User: A tryptophan on a helix stands out in this site on a response regulatory domain-containing protein from unclassified Candidatus Omnitrophota. The binder is a nanobody, numbered sequentially along its chain.

Target: MAKILLVDDDVEFGIAFSKILKSEGHKPAVALNTAEGLKTLGKEKFDIIFADLSMPGENGLVLLEKSKKGFPDIPVVMITAFGDWDVYAKAIEKGAVKFVNKPVKKEEIVQIIKDVLAP

Starting nanobody: EVQLQESGGGLVQAGGSLRLSCAASGRTISNLDMGWFRQAPGKEREFVAEIRPGGGSTYYADSVKGRFTISRDNAKNTVYLQMNSLKPEDTAVYYCAAADISEPVPPYWGQGTQVTVSS

Predicted structure:
């Protein structure tokens, strides 16, 4: 069981993602933007962050940077949309550990969590 | 390492068609995200089309939907972009790109091929 933060402005995706995580025995929390995500990180302990790369306002790179500065031990998985390839390279430089393309499949989420939490 | 070589660019009249090819070497492309991007003079590089591994789901920029088709031939280690109903605003250098999203490595980019659409 892992405590998992999703930062994504898509409410419907957050609901679907949470259902998958609960069905696999994990505890999801959802934040709709970078500011909300950082506030939640200050209140609770998390094992993994999943962050949407292409959020409006402060995008996923800003979340990645700030979470790595304030919570360096928490791995960050970036969720990408099609066409985000220039931003993808920047996320690698900033310390993202894994990437998953939208639309996200249950088996992909399960495998990523396993890979990221493996010693 | 993946090396990508585009071909099939050239001069074409508006309303015409071109087919771009991207030959890959150094690695098979069957498990890679493959894409086409373009850059017009004085503009940022923009997404055109993407084809995913596995089922081969395809994604397009709104400006090319219905006119362009991305495809792949894994046996020939080659990706194609069929461009129909070409417009002068399609004039750009077209780049083939490959991404292995399962690894935290930057995308590979081809050298580009010029497409010029005259009115």
């Amino acid at each position: 069981m892992a405590k998992i933060l999703l930062v994504d402005d898509d409410v419907e995706f957050g609901i679907a993602f949470s259902k998958i995580l609960k069905s696999e025995g994990h505890k999801p929390a959802v934040a709709l933007n970078t500011a909300e995500g950082l506030k939640t990180l200050g209140k609770e302990k998390f094992d993994i962050i999943f962050a949407d790369l292409s959020m409006p306002g402060e995008n996923g790179l800003v979340l990645l940077e700030k979470s790595k500065k304030g919570f360096p031990d928490i791995p960050v998985v970036m969720i990408t949309a099609f066409g985000d390839w220039d931003v993808y390279a920047k996320a690698i430089e900033k310390g993202a550990v894994k990437f998953v393309n939208k639309p996200v499949k249950k088996e992909e989420i399960v495998q990523i969590i396993k890979d990221v939490l493996a010693p | 390492e993946v090396q990508l070589q585009e071909s099939g660019g050239g001069l074409v009249q508006a309303g015409g068609s071109l087919r771009l090819s991207c030959a890959a070497s150094g690695r098979t492309i069957s498990n890679l995200d493959m894409g086409w991007f373009r850059q017009a003079p004085g503009k940022e590089r923009e997404f055109v089309a993407e084809i995913r591994p596995g089922g081969g789901s395809t994604y397009y920029a709104d400006s090319v939907k219905g006119r362009f088709t991305i495809s792949r031939d894994n046996a020939k280690n080659t990706v194609y972009l069929q461009m129909n109903s070409l417009k002068p605003e399609d004039t750009a250098v077209y780049y083939c790109a490959a991404a292995d999203i399962s690894e935290p490595v930057p995308p590979y980019w081809g050298q580009g091929t010029q497409v010029t659409v005259s009115s």

How do they meet?

Expert: All structures and binding effects here are computed predictions, not measurements. The tryptophan, target W85, lies against binder D33, F37, E50, A97, A99 and P107. CDR3 also covers target Y88 and I92 on that helix and the strand from F99 to N101. This design is our first template, the best so far, against which each step is judged.

User: Would A99G, I101V and P104Y together be expected to raise or lower binding?

Expert: Lower it sharply, most likely. No reliable pose emerges. Two of these CDR3 substitutions trim side chains touching target W85 and the strand, while the tyrosine adds bulk by target I92. Any could be responsible.

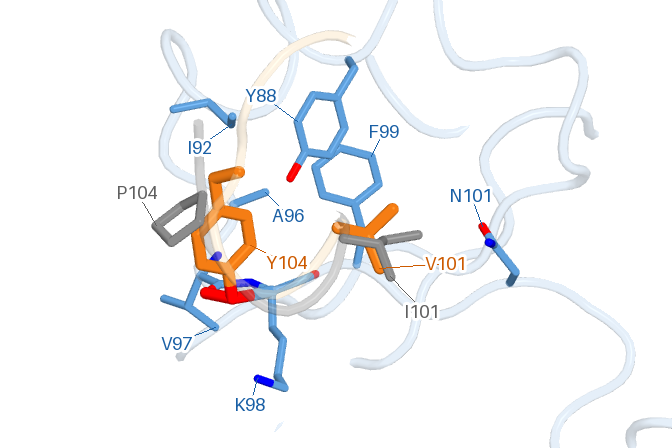
I101V and P104Y near target Y88, I92 and F99, with old side chains gray, new ones orange and target residues blue. Dashes in these pictures mark polar contacts in a single prediction; a bond that most other predictions lack is treated as absent in the text.

User: With P104I and P107A, should we expect improvement?

Expert: No, expect a steep decline. The model cannot place this variant with confidence. In the template, binder P104 rests on target I92, and P107 on target W85 and Y88. Replacing both prolines may loosen CDR3.

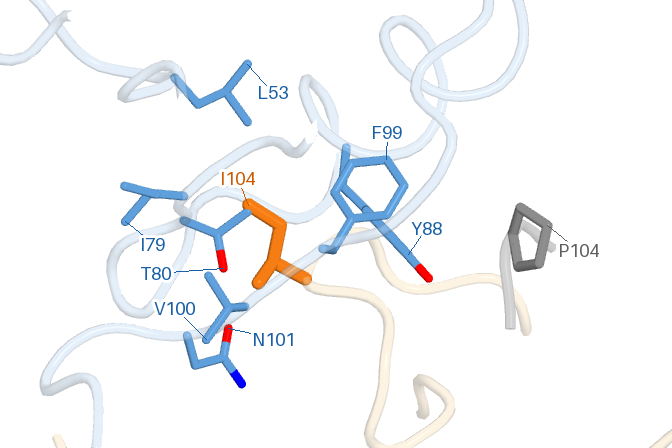
P104I, laid onto the template's pose, with target Y88, F99 and V100.

User: Is the V105M variant predicted to be a stronger binder?

Expert: No, it is predicted to be weaker. Binder V105 hydrogen-bonds to target Y88 through its backbone. Methionine could do likewise, but the pose becomes uncertain, leaving the cause unclear.

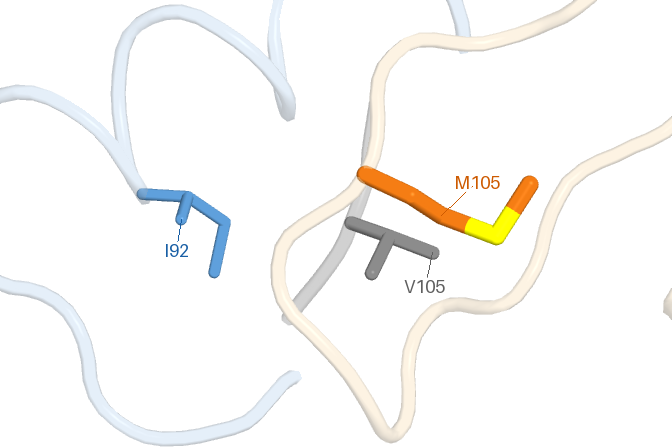
V105M beside target I92.

User: Does A99L with V105M reduce the binder's predicted hold?

Expert: No, the modelled hold becomes firmer, and this is the new template. Alanine touches only target W85, while leucine also reaches Y88. Binder M105 merely grazes the helix, and binder I101 loses target V100. Since V105M alone fares worse, the gain probably depends on leucine adding nonpolar surface against both rings.

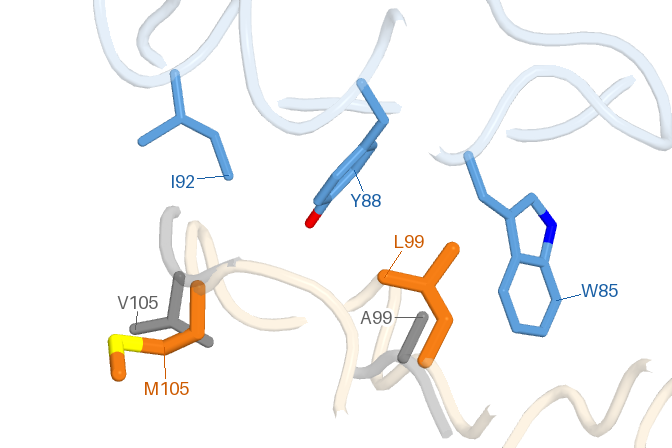
A99L and V105M with target W85, Y88 and I92.

User: Does I101F strengthen or weaken the modelled complex?

Expert: It is predicted to weaken it. The ring meets the same target residues as isoleucine, Y88, F99 and N101, and binder M105 gains a backbone hydrogen bond to Y88. These contacts do not explain the decline.

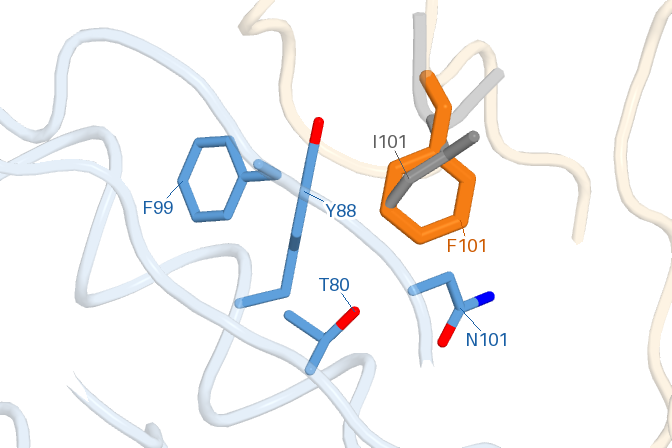
I101F among target T80, Y88, F99 and N101.

User: Would I101F, S102A and P104A together be expected to raise or lower binding?

Expert: Raise it, most likely, so all three join the template. Binder F101 now also reaches target T80 and V100. Binder A104 settles on target F99, which the proline did not, and P106 meets target I92. Binder A102 has no lasting contact. Target Y88 trades a backbone hydrogen bond from binder E103 for one from M105, and binder D33 loses its bond to target N101. Perhaps the alanines let CDR3 rearrange to seat the ring.

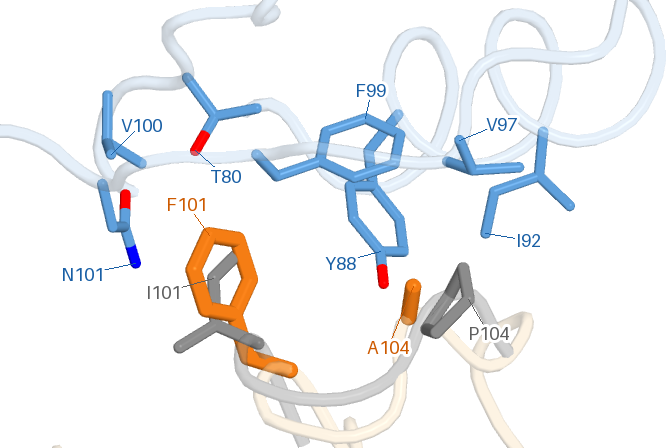
I101F and P104A with target T80, Y88, F99 and V100.

User: If we introduce R52S, should the binder improve?

Expert: No, expect a large decline. This CDR2 arginine hydrogen-bonds to target N101 and the backbone of target K102. Serine makes no stable contact, presumably being too short to reach.

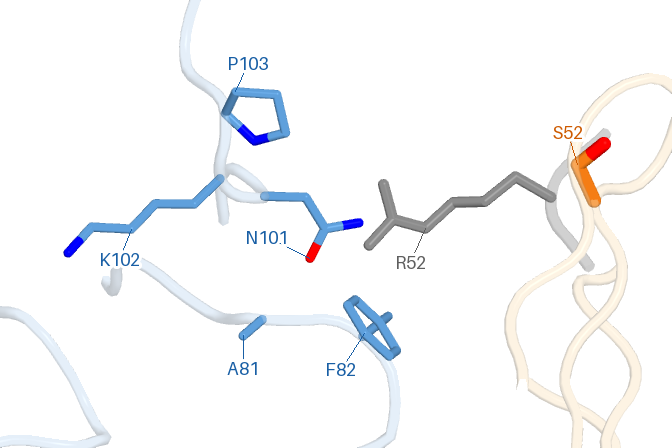
R52S near target F82, N101 and K102.

User: Is the P107I variant predicted to be stronger?

Expert: No, it is modelled as much weaker. Isoleucine keeps the proline's contacts with target W85 and Y88 but loses A89. Despite some new contacts elsewhere, binder R45 loses its salt bridge to target D86, and binder F47 leaves target F82. The rigid proline may set how the whole binder sits.

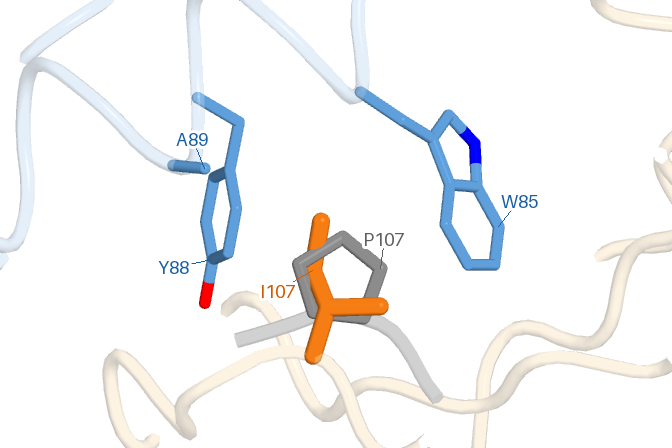
P107I against target W85, Y88 and A89.

User: Do S30I, D33Y and F101I together reduce the computed hold?

Expert: Yes, the predicted hold is greatly reduced. In CDR1, position 30 stays off the target, and Y33 adds contact with target N101 while keeping W85. Binder I101 retains only target Y88, and P106 leaves target I92. Losing the strand contacts is a plausible cause, though this step cannot separate the substitutions.

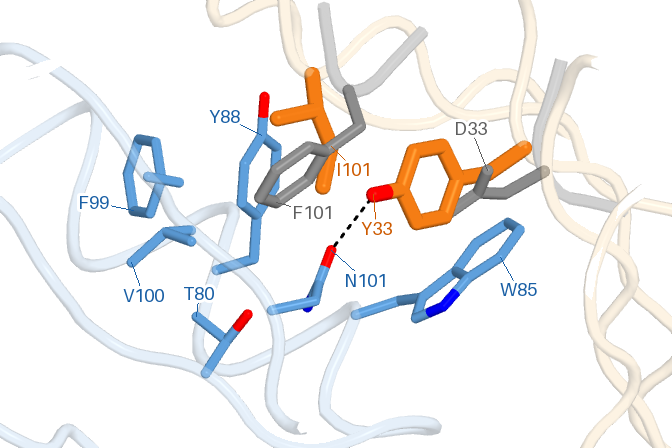
F101I and D33Y with target W85, Y88, F99 and N101.

User: Do G35R, E50K and P106A strengthen or weaken the modelled complex?

Expert: They are expected to weaken it severely, and no dependable pose appears. Binder E50 touches target F82 and hydrogen-bonds to target W85 and the G83 backbone. Lysine reverses its charge, arginine may crowd W85 where glycine takes little room, and alanine removes the proline resting on target I92.

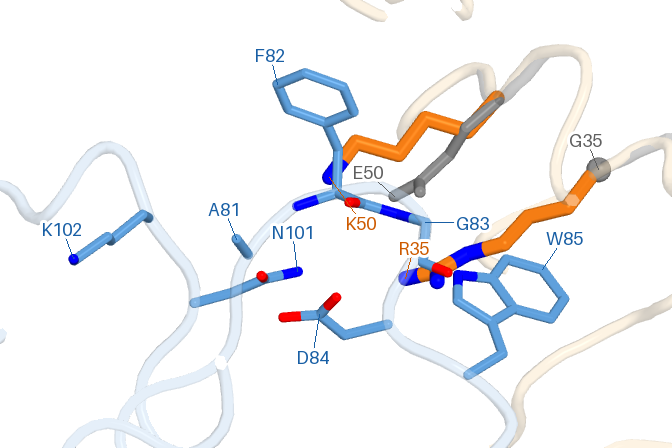
E50K and G35R, laid onto the template's pose, near target F82, G83 and W85.

User: Would D100L with A104W be expected to raise or lower binding?

Expert: Lower it greatly, most likely. The variant's placement is unresolved. Binder D100 only brushes target Y88, whereas A104 lies against target F99, where tryptophan may not fit.

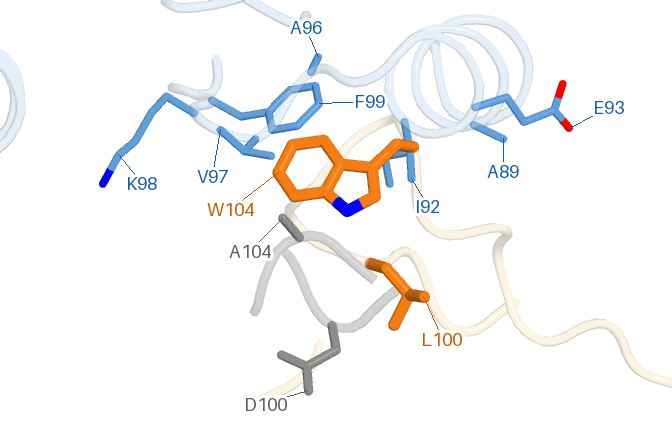
A104W and D100L, laid onto the template's pose, near target I92, V97 and F99.

User: Should we expect A97I and M105Y to improve the binder?

Expert: No, expect a major decline, with no trustworthy pose. Binder A97 already touches target W85, so branched isoleucine could crowd it. Tyrosine might also disturb the backbone hydrogen bond from binder M105 to target Y88.

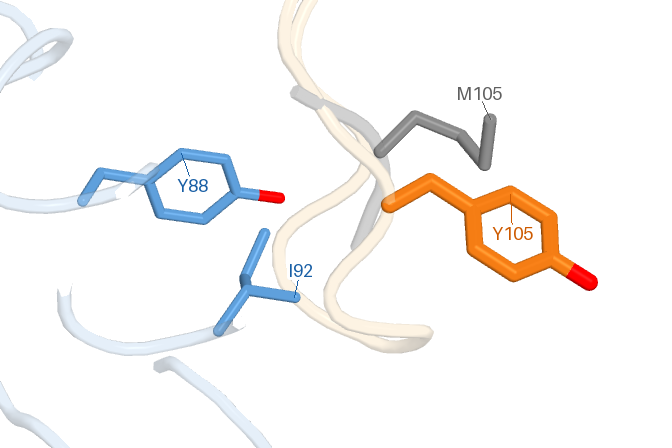
M105Y beside target Y88 and I92.

User: Is the variant with D100M and F101W expected to be stronger?

Expert: No, it is predicted to be far weaker, and its docking is uncertain. Binder F101 nestles between target Y88 and the strand, where tryptophan may be too large. Losing binder D100, despite its slight contact, could also alter the loop.

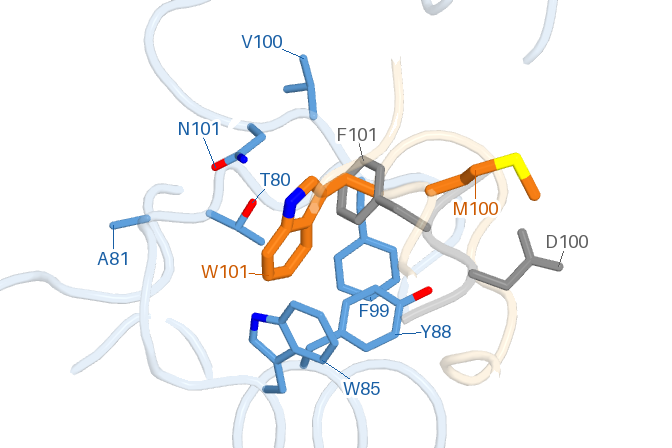
F101W and D100M near target T80, Y88, F99 and N101.

User: Do D33I, M105L and P106I reduce the predicted hold?

Expert: Yes, the computed hold falls sharply. Without a credible pose, I can only point to the old contacts: binder D33, M105 and P106 meet target W85, Y88 and I92, respectively. Simply putting branched, nonpolar side chains along this helix seems insufficient.

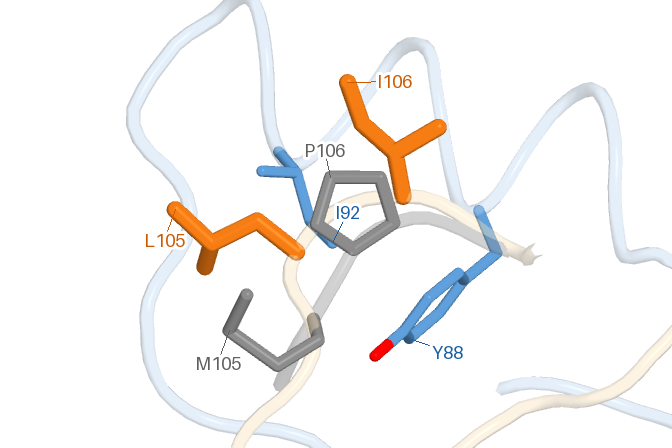
M105L and P106I, laid onto the template's pose, beside target Y88 and I92.

User: Do D33N, M34V and A98M strengthen or weaken the modelled complex?

Expert: They weaken it in the prediction. Binder N33 keeps target W85 and adds a hydrogen bond to target N101, while binder positions 34 and 98 skim W85 before and after. Those two usually face a nanobody's core, so the cost may be internal.

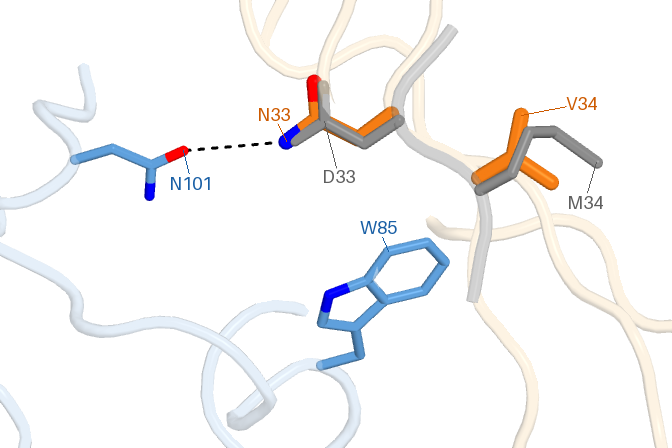
D33N and M34V near target W85 and N101.

User: Would M34R be expected to raise or lower binding?

Expert: Lower it, most likely. Both side chains have only marginal contact with target W85, so the interface offers no explanation. A charge at a normally buried position could unsettle CDR1.

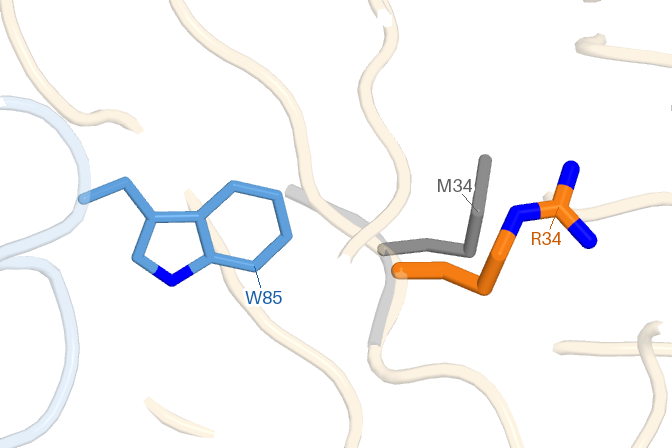
M34R near target W85.

User: If we introduce D33Y, should the binder improve?

Expert: Yes, improvement is expected, and it becomes the template. Tyrosine keeps the aspartate's contact with target W85 and adds a hydrogen bond to target N101. Asparagine also makes that bond, in a variant that fares worse, so the aromatic ring may contribute too. The earlier decline with D33Y probably owes more to its companions, especially F101I.

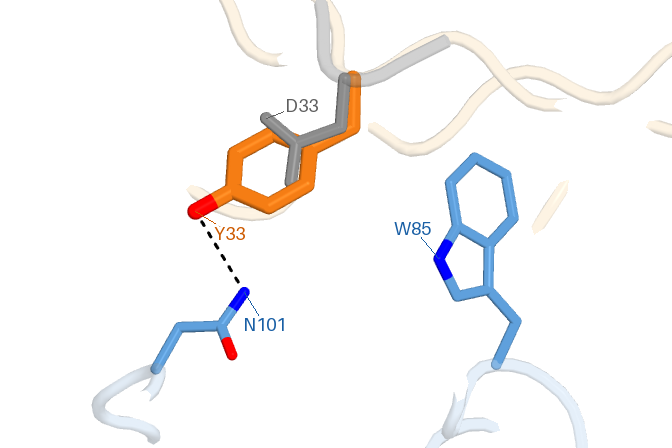
D33Y with target W85 and N101.

User: Which design is best overall?

Expert: This latest template, carrying D33Y, A99L, I101F, S102A, P104A and V105M. It is predicted to bind far better than the start, with moderate confidence in the interface.

Final nanobody: EVQLQESGGGLVQAGGSLRLSCAASGRTISNLYMGWFRQAPGKEREFVAEIRPGGGSTYYADSVKGRFTISRDNAKNTVYLQMNSLKPEDTAVYYCAALDFAEAMPPYWGQGTQVTVSS

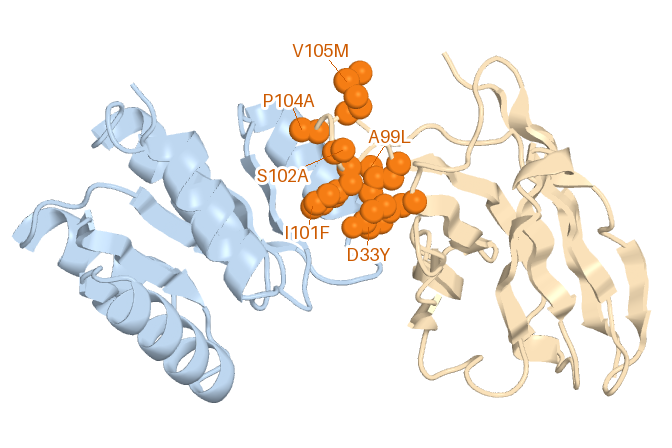
The final complex, target pale blue and binder pale orange, with side chains that differ from the start as orange spheres.

User: What does this target want from a binder?

Expert: The predictions favor enclosing target W85 and Y88 with snug nonpolar and aromatic side chains: on the binder, tyrosine at 33, leucine at 99 and proline at 107, alongside F37 and a small A97. The target's strand suits phenylalanine at binder 101 when alanines at 102 and 104 accompany it. Binder P106 covers target I92, and binder F47 and Y59 cover target F82.

The polar contacts to preserve are binder R52 with target N101 and K102, binder E50 with target G83 and W85, binder R45 with target D86, and the binder M105 backbone with target Y88.

The predictions argue against shortening binder R52, replacing P107 or putting a charge at 34. Reversing the charge at binder 50, adding bulk at 35, 97 or 104, and going larger than phenylalanine at 101 also look risky, though that evidence comes from combined substitutions. Judge CDR3 substitutions in context, since one that fares poorly alone can belong to a better combination.